# Side-chain replacements in a nanobody directed at a Synechococcales cAMP phosphodiesterase

A phenylalanine, set in a helix immediately after a glutamate, is the most distinctive residue of the site examined on this cAMP phosphodiesterase from Synechococcales. The sequence shown may represent one domain of the enzyme. All structures and outcomes were computed, and nothing said about binding rests on measurement.

Target sequence: MVPVVMARDATDSKSASNDDIFLYSGIGSSYVCNARAAGIEFPKAVGIAAATYVQVLNGRHGGQVASAGNEKLSNEQLFAGAEFQVITGALQYCPKDVPTDVKSRVEEAIKRTKQKASE

Starting nanobody (VHH): QVKLEESGGGLVQAGRSLRLSCAASEHLSDFFITGWFRQAPGKERESVAVISTLTGSTSYADSVKGRFTISRDNAKKTLYLQMNSLKPEDTAVYYCAALDLPDIKSISWGQGTQVTVSS

Here is the predicted structure of the unmutated complex.
Amino acid sequence: MVPVVMARDATDSKSASNDDIFLYSGIGSSYVCNARAAGIEFPKAVGIAAATYVQVLNGRHGGQVASAGNEKLSNEQLFAGAEFQVITGALQYCPKDVPTDVKSRVEEAIKRTKQKASE
Amino acid sequence: QVKLEESGGGLVQAGRSLRLSCAASEHLSDFFITGWFRQAPGKERESVAVISTLTGSTSYADSVKGRFTISRDNAKKTLYLQMNSLKPEDTAVYYCAALDLPDIKSISWGQGTQVTVSS
């Protein structure tokens, strides 16, 4: 459940911390698992969770994420990150509710990144 | 880096339709987000339409919603933009873009294709 938060002032636009990201991705992943248990299709469940996550990043953090630098990220960049994190969390919390092809592609993307980093 | 090539641009009268294509050197399923951006003379590049390759979810700029449709053909490694009810303000260079994981700041761009809408 998202707490009732009103826009307060410009100080709410500071970059999202790793703790913020952990909280938001966890909430989004929990939503996906609950939505799937209620019979909502995976693409729709993820789309809603990721869009909600992006709204929080824009509204509270000005589109800025500390681990990605301090510049404002585009909505497309924010959505891509949110979608990936929500799906990754759903794989941990409710793996049976994530389509097998999606799981395989996320795991392969992670593997490719580790290969690049080890050069 | 993926290579992206746009085609299908040209001169077209207002109210008519045009379909853009973007050929990718890699399968589109290897990217998290793919999409179309545009840049009019003297203006900054703006998002037009994006599609998640994992879920199929789409997002559109308000100015094109209901008129433009993004789609993909994974077998042909091609991303499409169907542009209906074209207006002079849609005149721009249109770019194809792909976003890979986990580096959401790294975007691959095509060279662009000119779309000119005359009234």

Residues are numbered sequentially along each chain, without an antibody numbering scheme. Each step made replacements in the binder and was compared with the incumbent, the best design up to that point. The first incumbent had no reliably predicted position on the target.

## Step 1: p.Lys105Ala

With p.Lys105Ala in CDR3, the nanobody was predicted to bind more weakly. A long cationic side chain became a methyl group, but neither design docked convincingly, so no contact explained the loss.

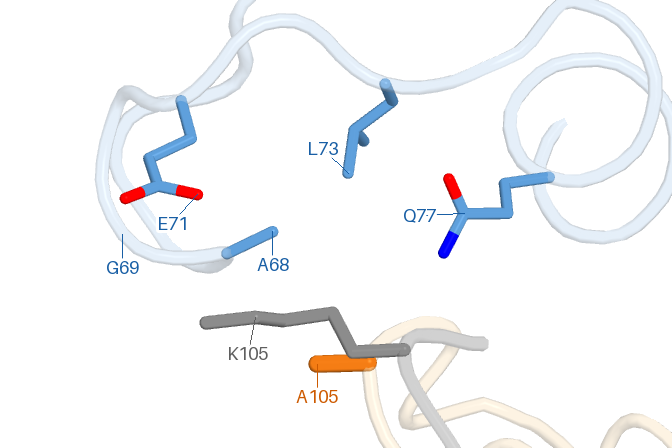
Binder p.Lys105Ala with target Ala68, Glu71 and Gln77, showing the old side chain in gray, the new one in orange and target residues in blue. Here and below, any dashes link polar atoms that lie close in one sampled model; only those that persist from model to model count as bonds in the text.

## Step 2: p.Ile104Leu + p.Lys105Phe

The CDR3 pair p.Ile104Leu + p.Lys105Phe made the modelled interface deteriorate. Docking remained uncertain. As in step 1, the lysine's charge was removed, although the neighbouring change in branching could also have contributed.

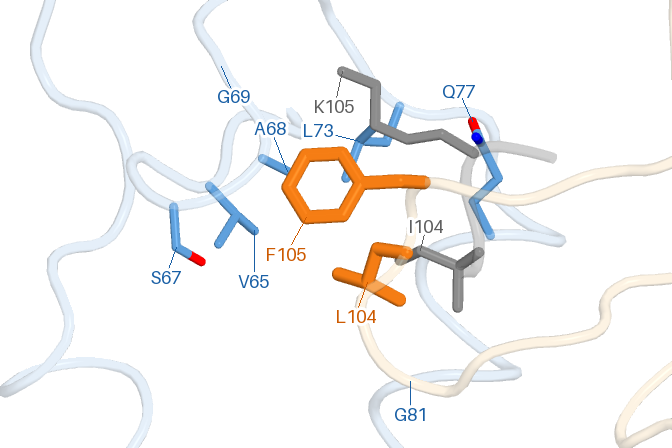
Binder p.Ile104Leu + p.Lys105Phe with target Ala68, Leu73 and Gln77.

## Step 3: p.Ile107Leu

After p.Ile107Leu in CDR3, predicted binding was about the same. The isomers share size and hydrophobicity, and neither gave a dependable pose. The incumbent was retained.

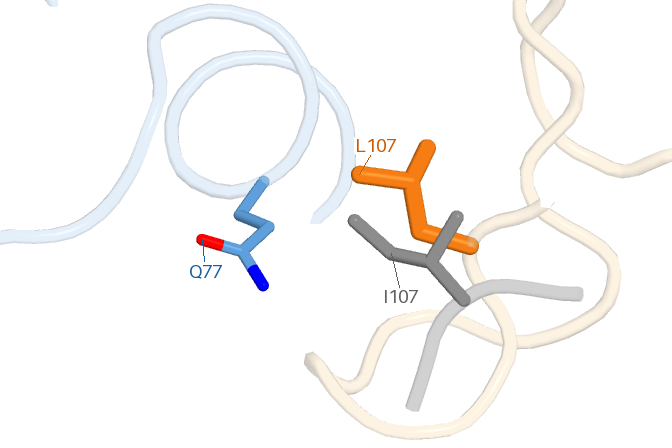
Binder p.Ile107Leu with target Gln77.

## Step 4: p.Ser52Met + p.Asp100Asn

Combining p.Ser52Met + p.Asp100Asn weakened predicted binding. CDR2 exchanged a small hydroxyl side chain for a long thioether, and CDR3 lost a negative charge. Their effects could not be separated, and the pose stayed unresolved.

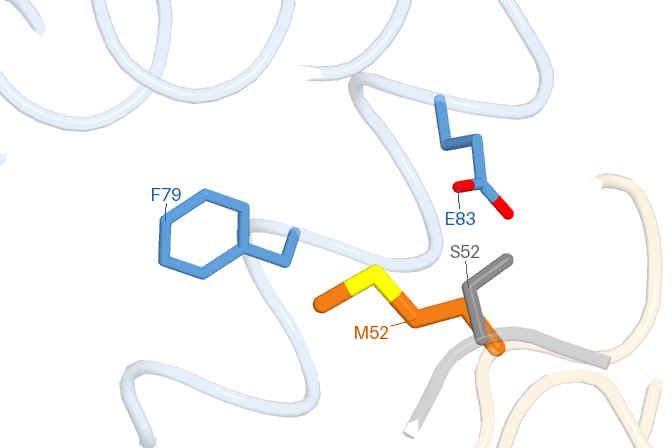
Binder p.Ser52Met with target Phe79 and Glu83.

## Step 5: p.Ser52Ala

The modelled interface deteriorated with p.Ser52Ala. This CDR2 replacement removed only the hydroxyl, suggesting that the group was useful, though no reliable pose identified a partner for it.

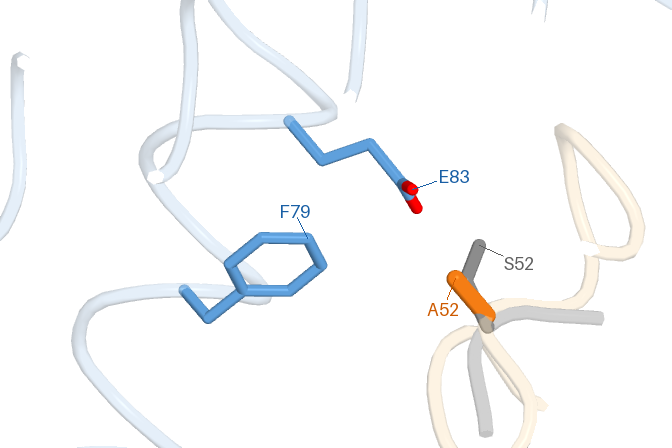
Binder p.Ser52Ala with target Phe79 and Glu83.

## Step 6: p.Ser52Thr

The nanobody carrying p.Ser52Thr was predicted to bind more weakly. Threonine kept the hydroxyl and added a methyl group. The position may have needed both serine's polarity and its small size, an inference without contacts to support it.

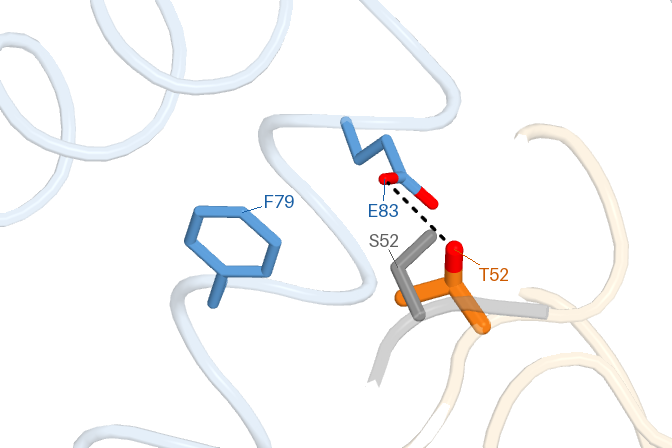
Binder p.Ser52Thr with target Phe79 and Glu83.

## Step 7: p.Phe32Arg + p.Leu54Glu

Under p.Phe32Arg + p.Leu54Glu, the modelled interface deteriorated. Hydrophobic residues in CDR1 and CDR2 became charged, which generally makes burial more costly. With docking still uncertain, neither could be singled out.

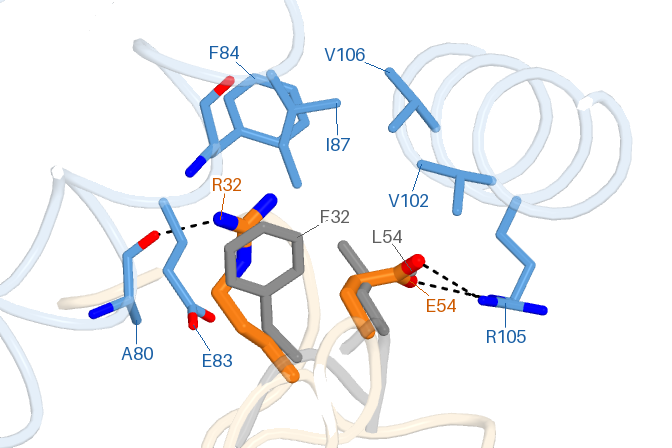
Binder p.Phe32Arg + p.Leu54Glu with target Glu83, Phe84, Ile87 and Arg105.

## Step 8: p.Thr55Tyr

Introducing p.Thr55Tyr into CDR2 led to weaker predicted binding. The aromatic ring may have been too bulky, but no trustworthy pose showed this.

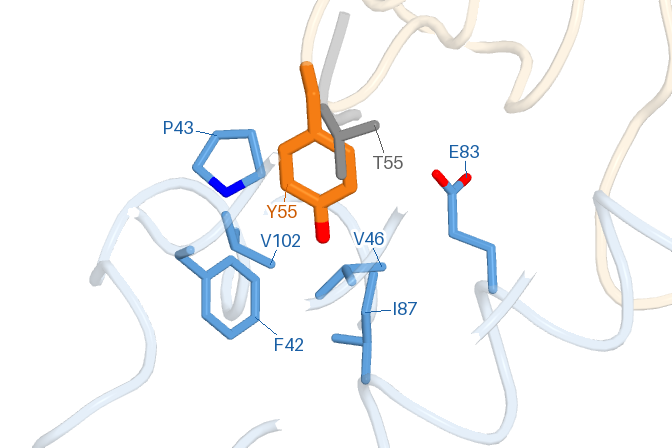
Binder p.Thr55Tyr with target Pro43, Val46 and Glu83.

## Step 9: p.Ile104Tyr

The CDR3 replacement p.Ile104Tyr left predicted binding essentially unchanged. The larger ring brought neither an evident penalty nor a settled pose, and it was not kept.

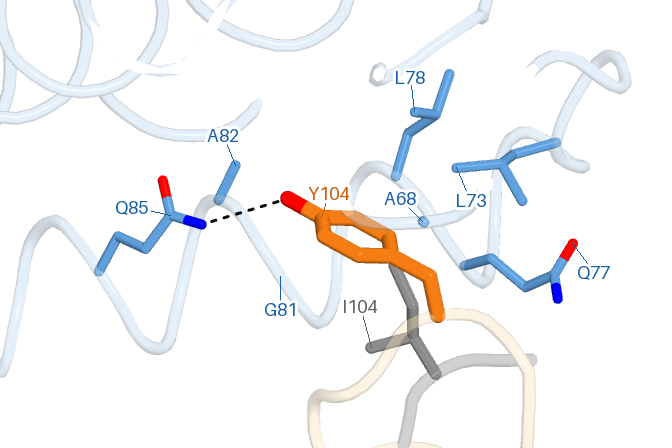
Binder p.Ile104Tyr with target Leu73, Gln77 and Gly81.

## Step 10: p.Leu99Lys

With p.Leu99Lys, the modelled interface deteriorated. A flexible cation took the place of a hydrophobic CDR3 residue, and the lack of reliable docking left the cause open.

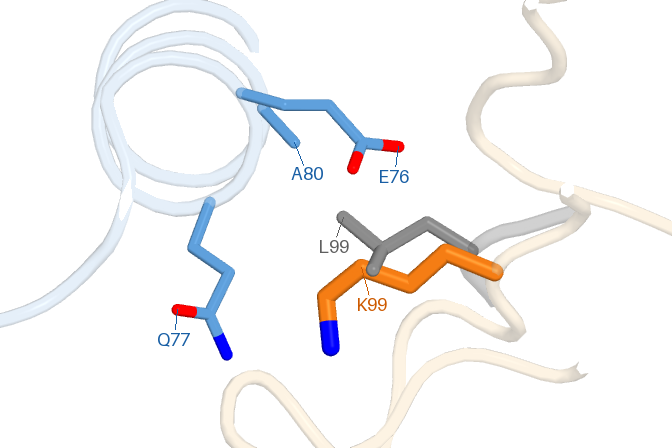
Binder p.Leu99Lys with target Glu76, Gln77 and Ala80.

## Step 11: p.Leu99Ile

With p.Leu99Ile, the modelled interface improved. A credible pose emerged, in which binder Ile99 lay against target Glu76 and Gln77. Because leucine and lysine had not achieved this, a hydrophobic side chain branching close to the backbone probably suited the nonpolar stems of these helical residues, or steadied CDR3. This design became the incumbent.

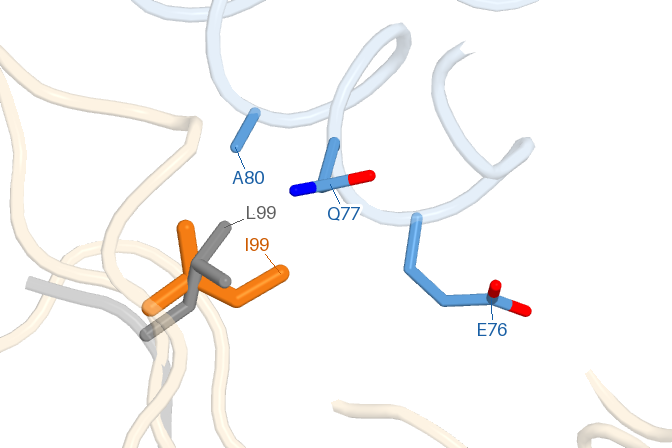
Binder p.Leu99Ile with target Glu76, Gln77 and Ala80.

## Step 12: p.Ile104Thr

Predicted binding changed little after p.Ile104Thr. Threonine preserved the backbone hydrogen bond to target Gln77 but lost isoleucine's packing against it. Binder Leu101 and Pro102 also stopped touching target Phe84 and Thr113, respectively. The backbone bond may have mattered more than the side chain, consistent with the tolerance of tyrosine. Ile104 was retained.

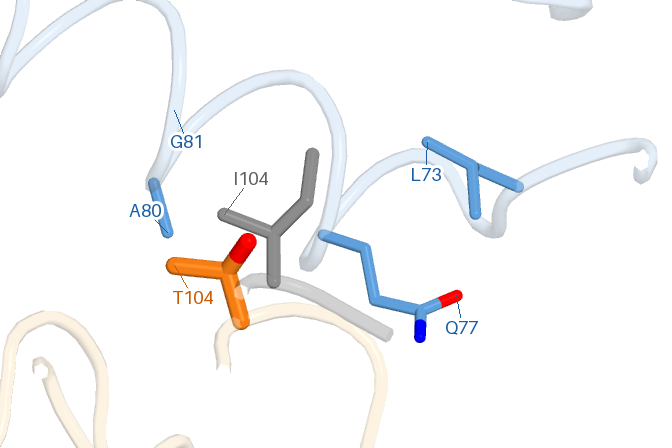
Binder p.Ile104Thr with target Leu73, Gln77, Ala80 and Gly81.

## Step 13: p.Ile33Leu + p.Thr55Asp

The pair p.Ile33Leu + p.Thr55Asp was predicted to bind far more weakly, and the pose became unreliable. In the incumbent, CDR1 Ile33 had rested on target Phe79 and Ala80, while CDR2 Thr55 touched target Pro43 and Val46 and hydrogen-bonded to Glu83. Aspartate may have been repelled by that glutamate. Together with step 8, this suggested a site for a small neutral residue, although Leu33 may have shared the responsibility.

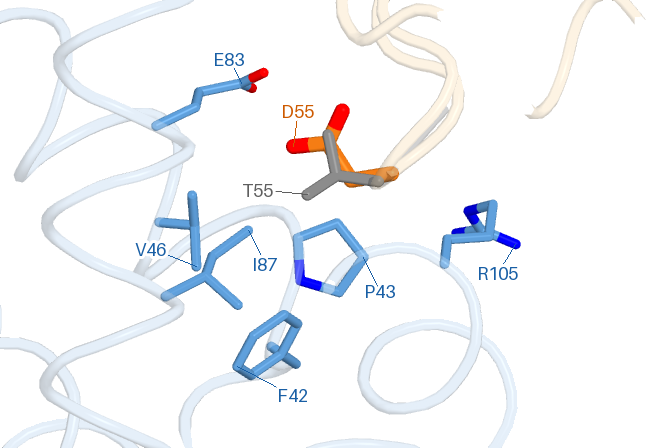
Binder p.Thr55Asp with target Pro43, Val46 and Glu83.

## Step 14: p.Phe32Tyr

The modelled interface was about as good with p.Phe32Tyr as without it. The CDR1 ring left target Phe84 for Ala80 and Glu83, hydrogen-bonding to the latter. Binder Leu54 and Pro102 gained contact with target Phe84, and binder Asp100 formed a salt bridge with target Lys116. These additions produced no clear net gain, and Phe32 stayed.

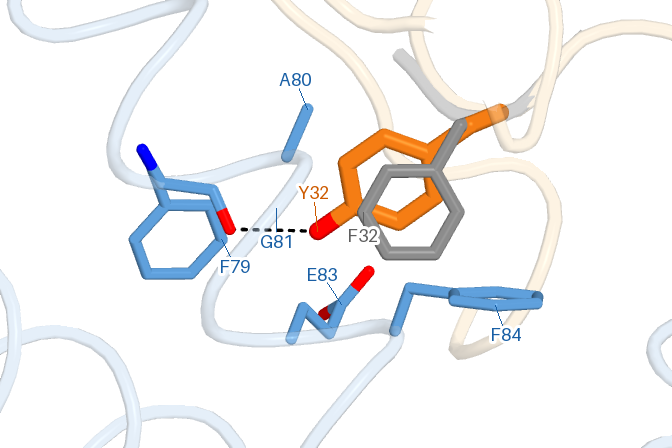
Binder p.Phe32Tyr with target Ala80, Glu83 and Phe84.

## Step 15: p.Ile99Thr + p.Lys105Arg

With p.Ile99Thr + p.Lys105Arg in CDR3, the modelled interface deteriorated sharply and docking was no longer dependable. Binder Ile99 had packed against target Glu76 and Gln77. Binder Lys105 had touched target Ala68, hydrogen-bonded to its backbone and formed a salt bridge with Glu71. Threonine kept the branching but reduced hydrophobicity, while arginine kept the charge but altered its geometry. Either could have been responsible.

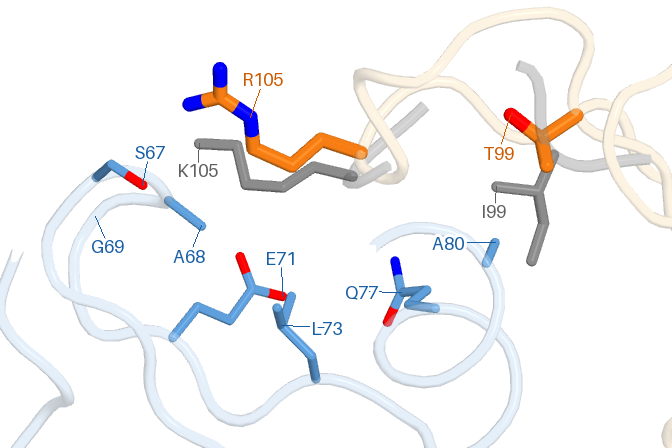
Binder p.Ile99Thr + p.Lys105Arg with target Ala68, Glu71 and Gln77.

## Step 16: p.Asp30Asn + p.Ser106Lys

The design bearing p.Asp30Asn + p.Ser106Lys was predicted to bind far more tightly. In CDR1, Asp30 had made a backbone hydrogen bond to target Arg112, whereas Asn30 both hydrogen-bonded to it and packed against it. In CDR3, Ser106 had lacked a steady contact, and Lys106 lay near target Lys116, a like-charge pairing that did not explain the gain.

Binder Leu54 gained packing on target Phe84 and a backbone hydrogen bond to target Arg105. Binder Leu101 left Phe84 and gained a backbone hydrogen bond to target Arg112. The benefit may have come from this wider reseating, and neither replacement could be credited alone. Both were carried forward.

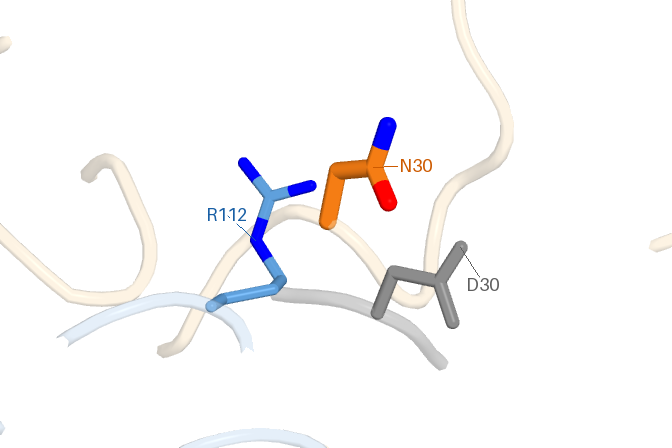
Binder p.Asp30Asn with target Arg112.

## Step 17: p.Gly56Leu + p.Asp103Asn

The modelled interface improved on adding p.Gly56Leu + p.Asp103Asn. Where CDR2 Gly56 had made no lasting contact, leucine lay against target Arg105, whose long stem offers nonpolar surface. CDR3 position 103 made no lasting contact in either form. Binder Ile104 gained target Leu73, while binder Thr55 lost its packing on target Pro43, Val46 and Glu83. The leucine contact was a plausible cause, but removal of the charge could also have helped. Both replacements entered the incumbent.

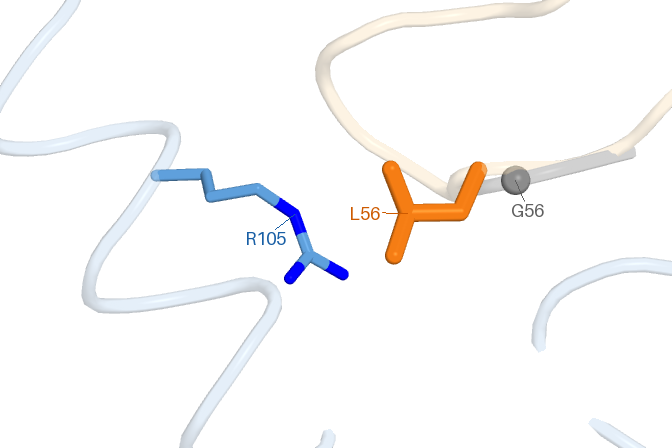
Binder p.Gly56Leu with target Arg105.

## Step 18: p.Ile33Leu + p.Pro102Glu

Weaker binding was predicted for p.Ile33Leu + p.Pro102Glu. Binder Leu33 kept target Phe79 and Ala80 and added Glu76, and binder Glu102 touched target Thr113 as proline had. However, binder Ile104 lost target Leu73 and Ala80. Removing proline may have loosened CDR3, although Leu33, again not tested alone, could have shifted the fit. The pair was discarded.

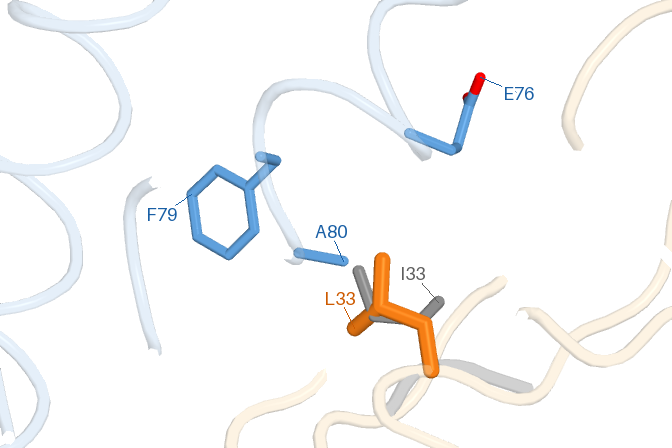
Binder p.Ile33Leu with target Glu76, Phe79 and Ala80.

## Step 19: p.Val50Tyr + p.Leu101Tyr

Following p.Val50Tyr + p.Leu101Tyr, the modelled interface deteriorated markedly. CDR2 Val50 had only grazed target Glu76, whereas tyrosine packed against Glu76 and Phe79. CDR3 Tyr101 met target Phe84 but gave up leucine's contact with Ala109 and backbone hydrogen bond to Lys116.

Binder Thr55 regained target Pro43 and Val46, and binder Lys105 formed a salt bridge with target Glu71, but binder Ile104 lost target Ala80. The added bulk of one or both rings may have displaced the loops despite the new contacts. Neither was kept.

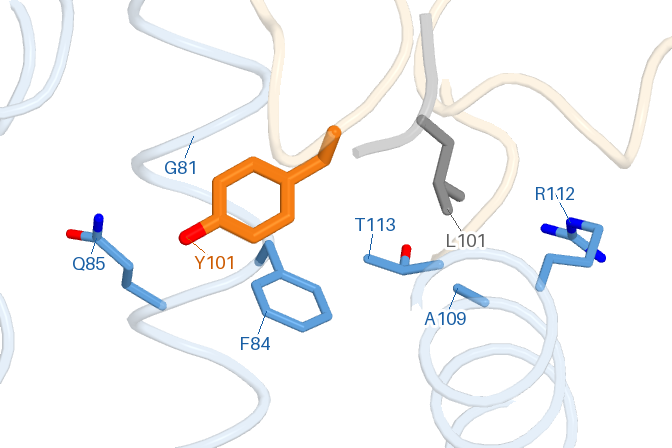
Binder p.Leu101Tyr with target Phe84, Ala109 and Arg112.

## Final design and preferences of the site

The best design was the incumbent from step 17, carrying p.Asp30Asn + p.Gly56Leu + p.Leu99Ile + p.Asp103Asn + p.Ser106Lys. It had a confidently modelled interface and was predicted to bind far more tightly than the starting nanobody.

Final sequence: QVKLEESGGGLVQAGRSLRLSCAASEHLSNFFITGWFRQAPGKERESVAVISTLTLSTSYADSVKGRFTISRDNAKKTLYLQMNSLKPEDTAVYYCAAIDLPNIKKISWGQGTQVTVSS

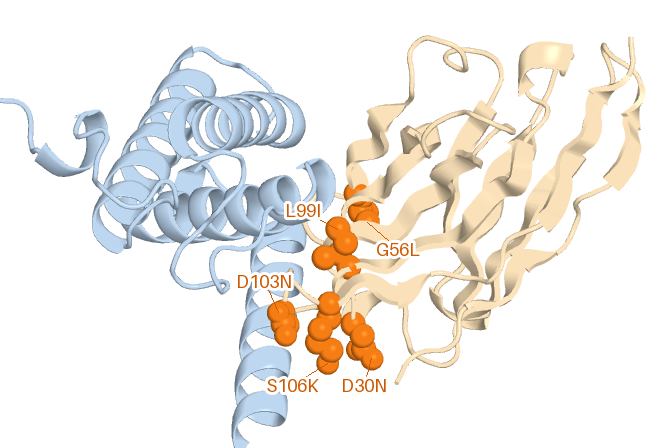
The final complex, with the target in pale blue, the binder in pale orange and side chains differing from the start as orange spheres.

The predictions favored hydrophobic coverage of the target's helices. Binder Phe32 and Ile33 covered target Phe79, Ala80 and Phe84, and binder Leu54 reached Phe84, Ile87, Arg105 and Val106. Binder Ile99, Ile104 and Ile107 gathered around target Gln77, with Leu101 and Pro102 on target Ala109 and Thr113. Isoleucine at binder position 99 was the only single replacement that improved the modelled interface. Position 104 was more permissive, and position 32 accepted tyrosine.

Among polar contacts, the models favored small neutral hydroxyl residues, binder Ser52 and Thr55, facing target Glu83. Binder Asp100 paired with target Lys116, binder Lys105 bonded to the backbone of target Ala68, and framework Phe37 and Ser47 met target Glu76. The target's arginines accepted neutral partners, with binder Asn30 on Arg112 and Leu56 on Arg105.

The predictions argued against alanine or threonine at binder position 52, tyrosine at 55, lysine at 99 and alanine at 105. On the less certain evidence of paired replacements, they also disfavored charges at binder positions 32, 54 and 55, leucine at 33, loss of Pro102, and bulky rings at 50 and 101.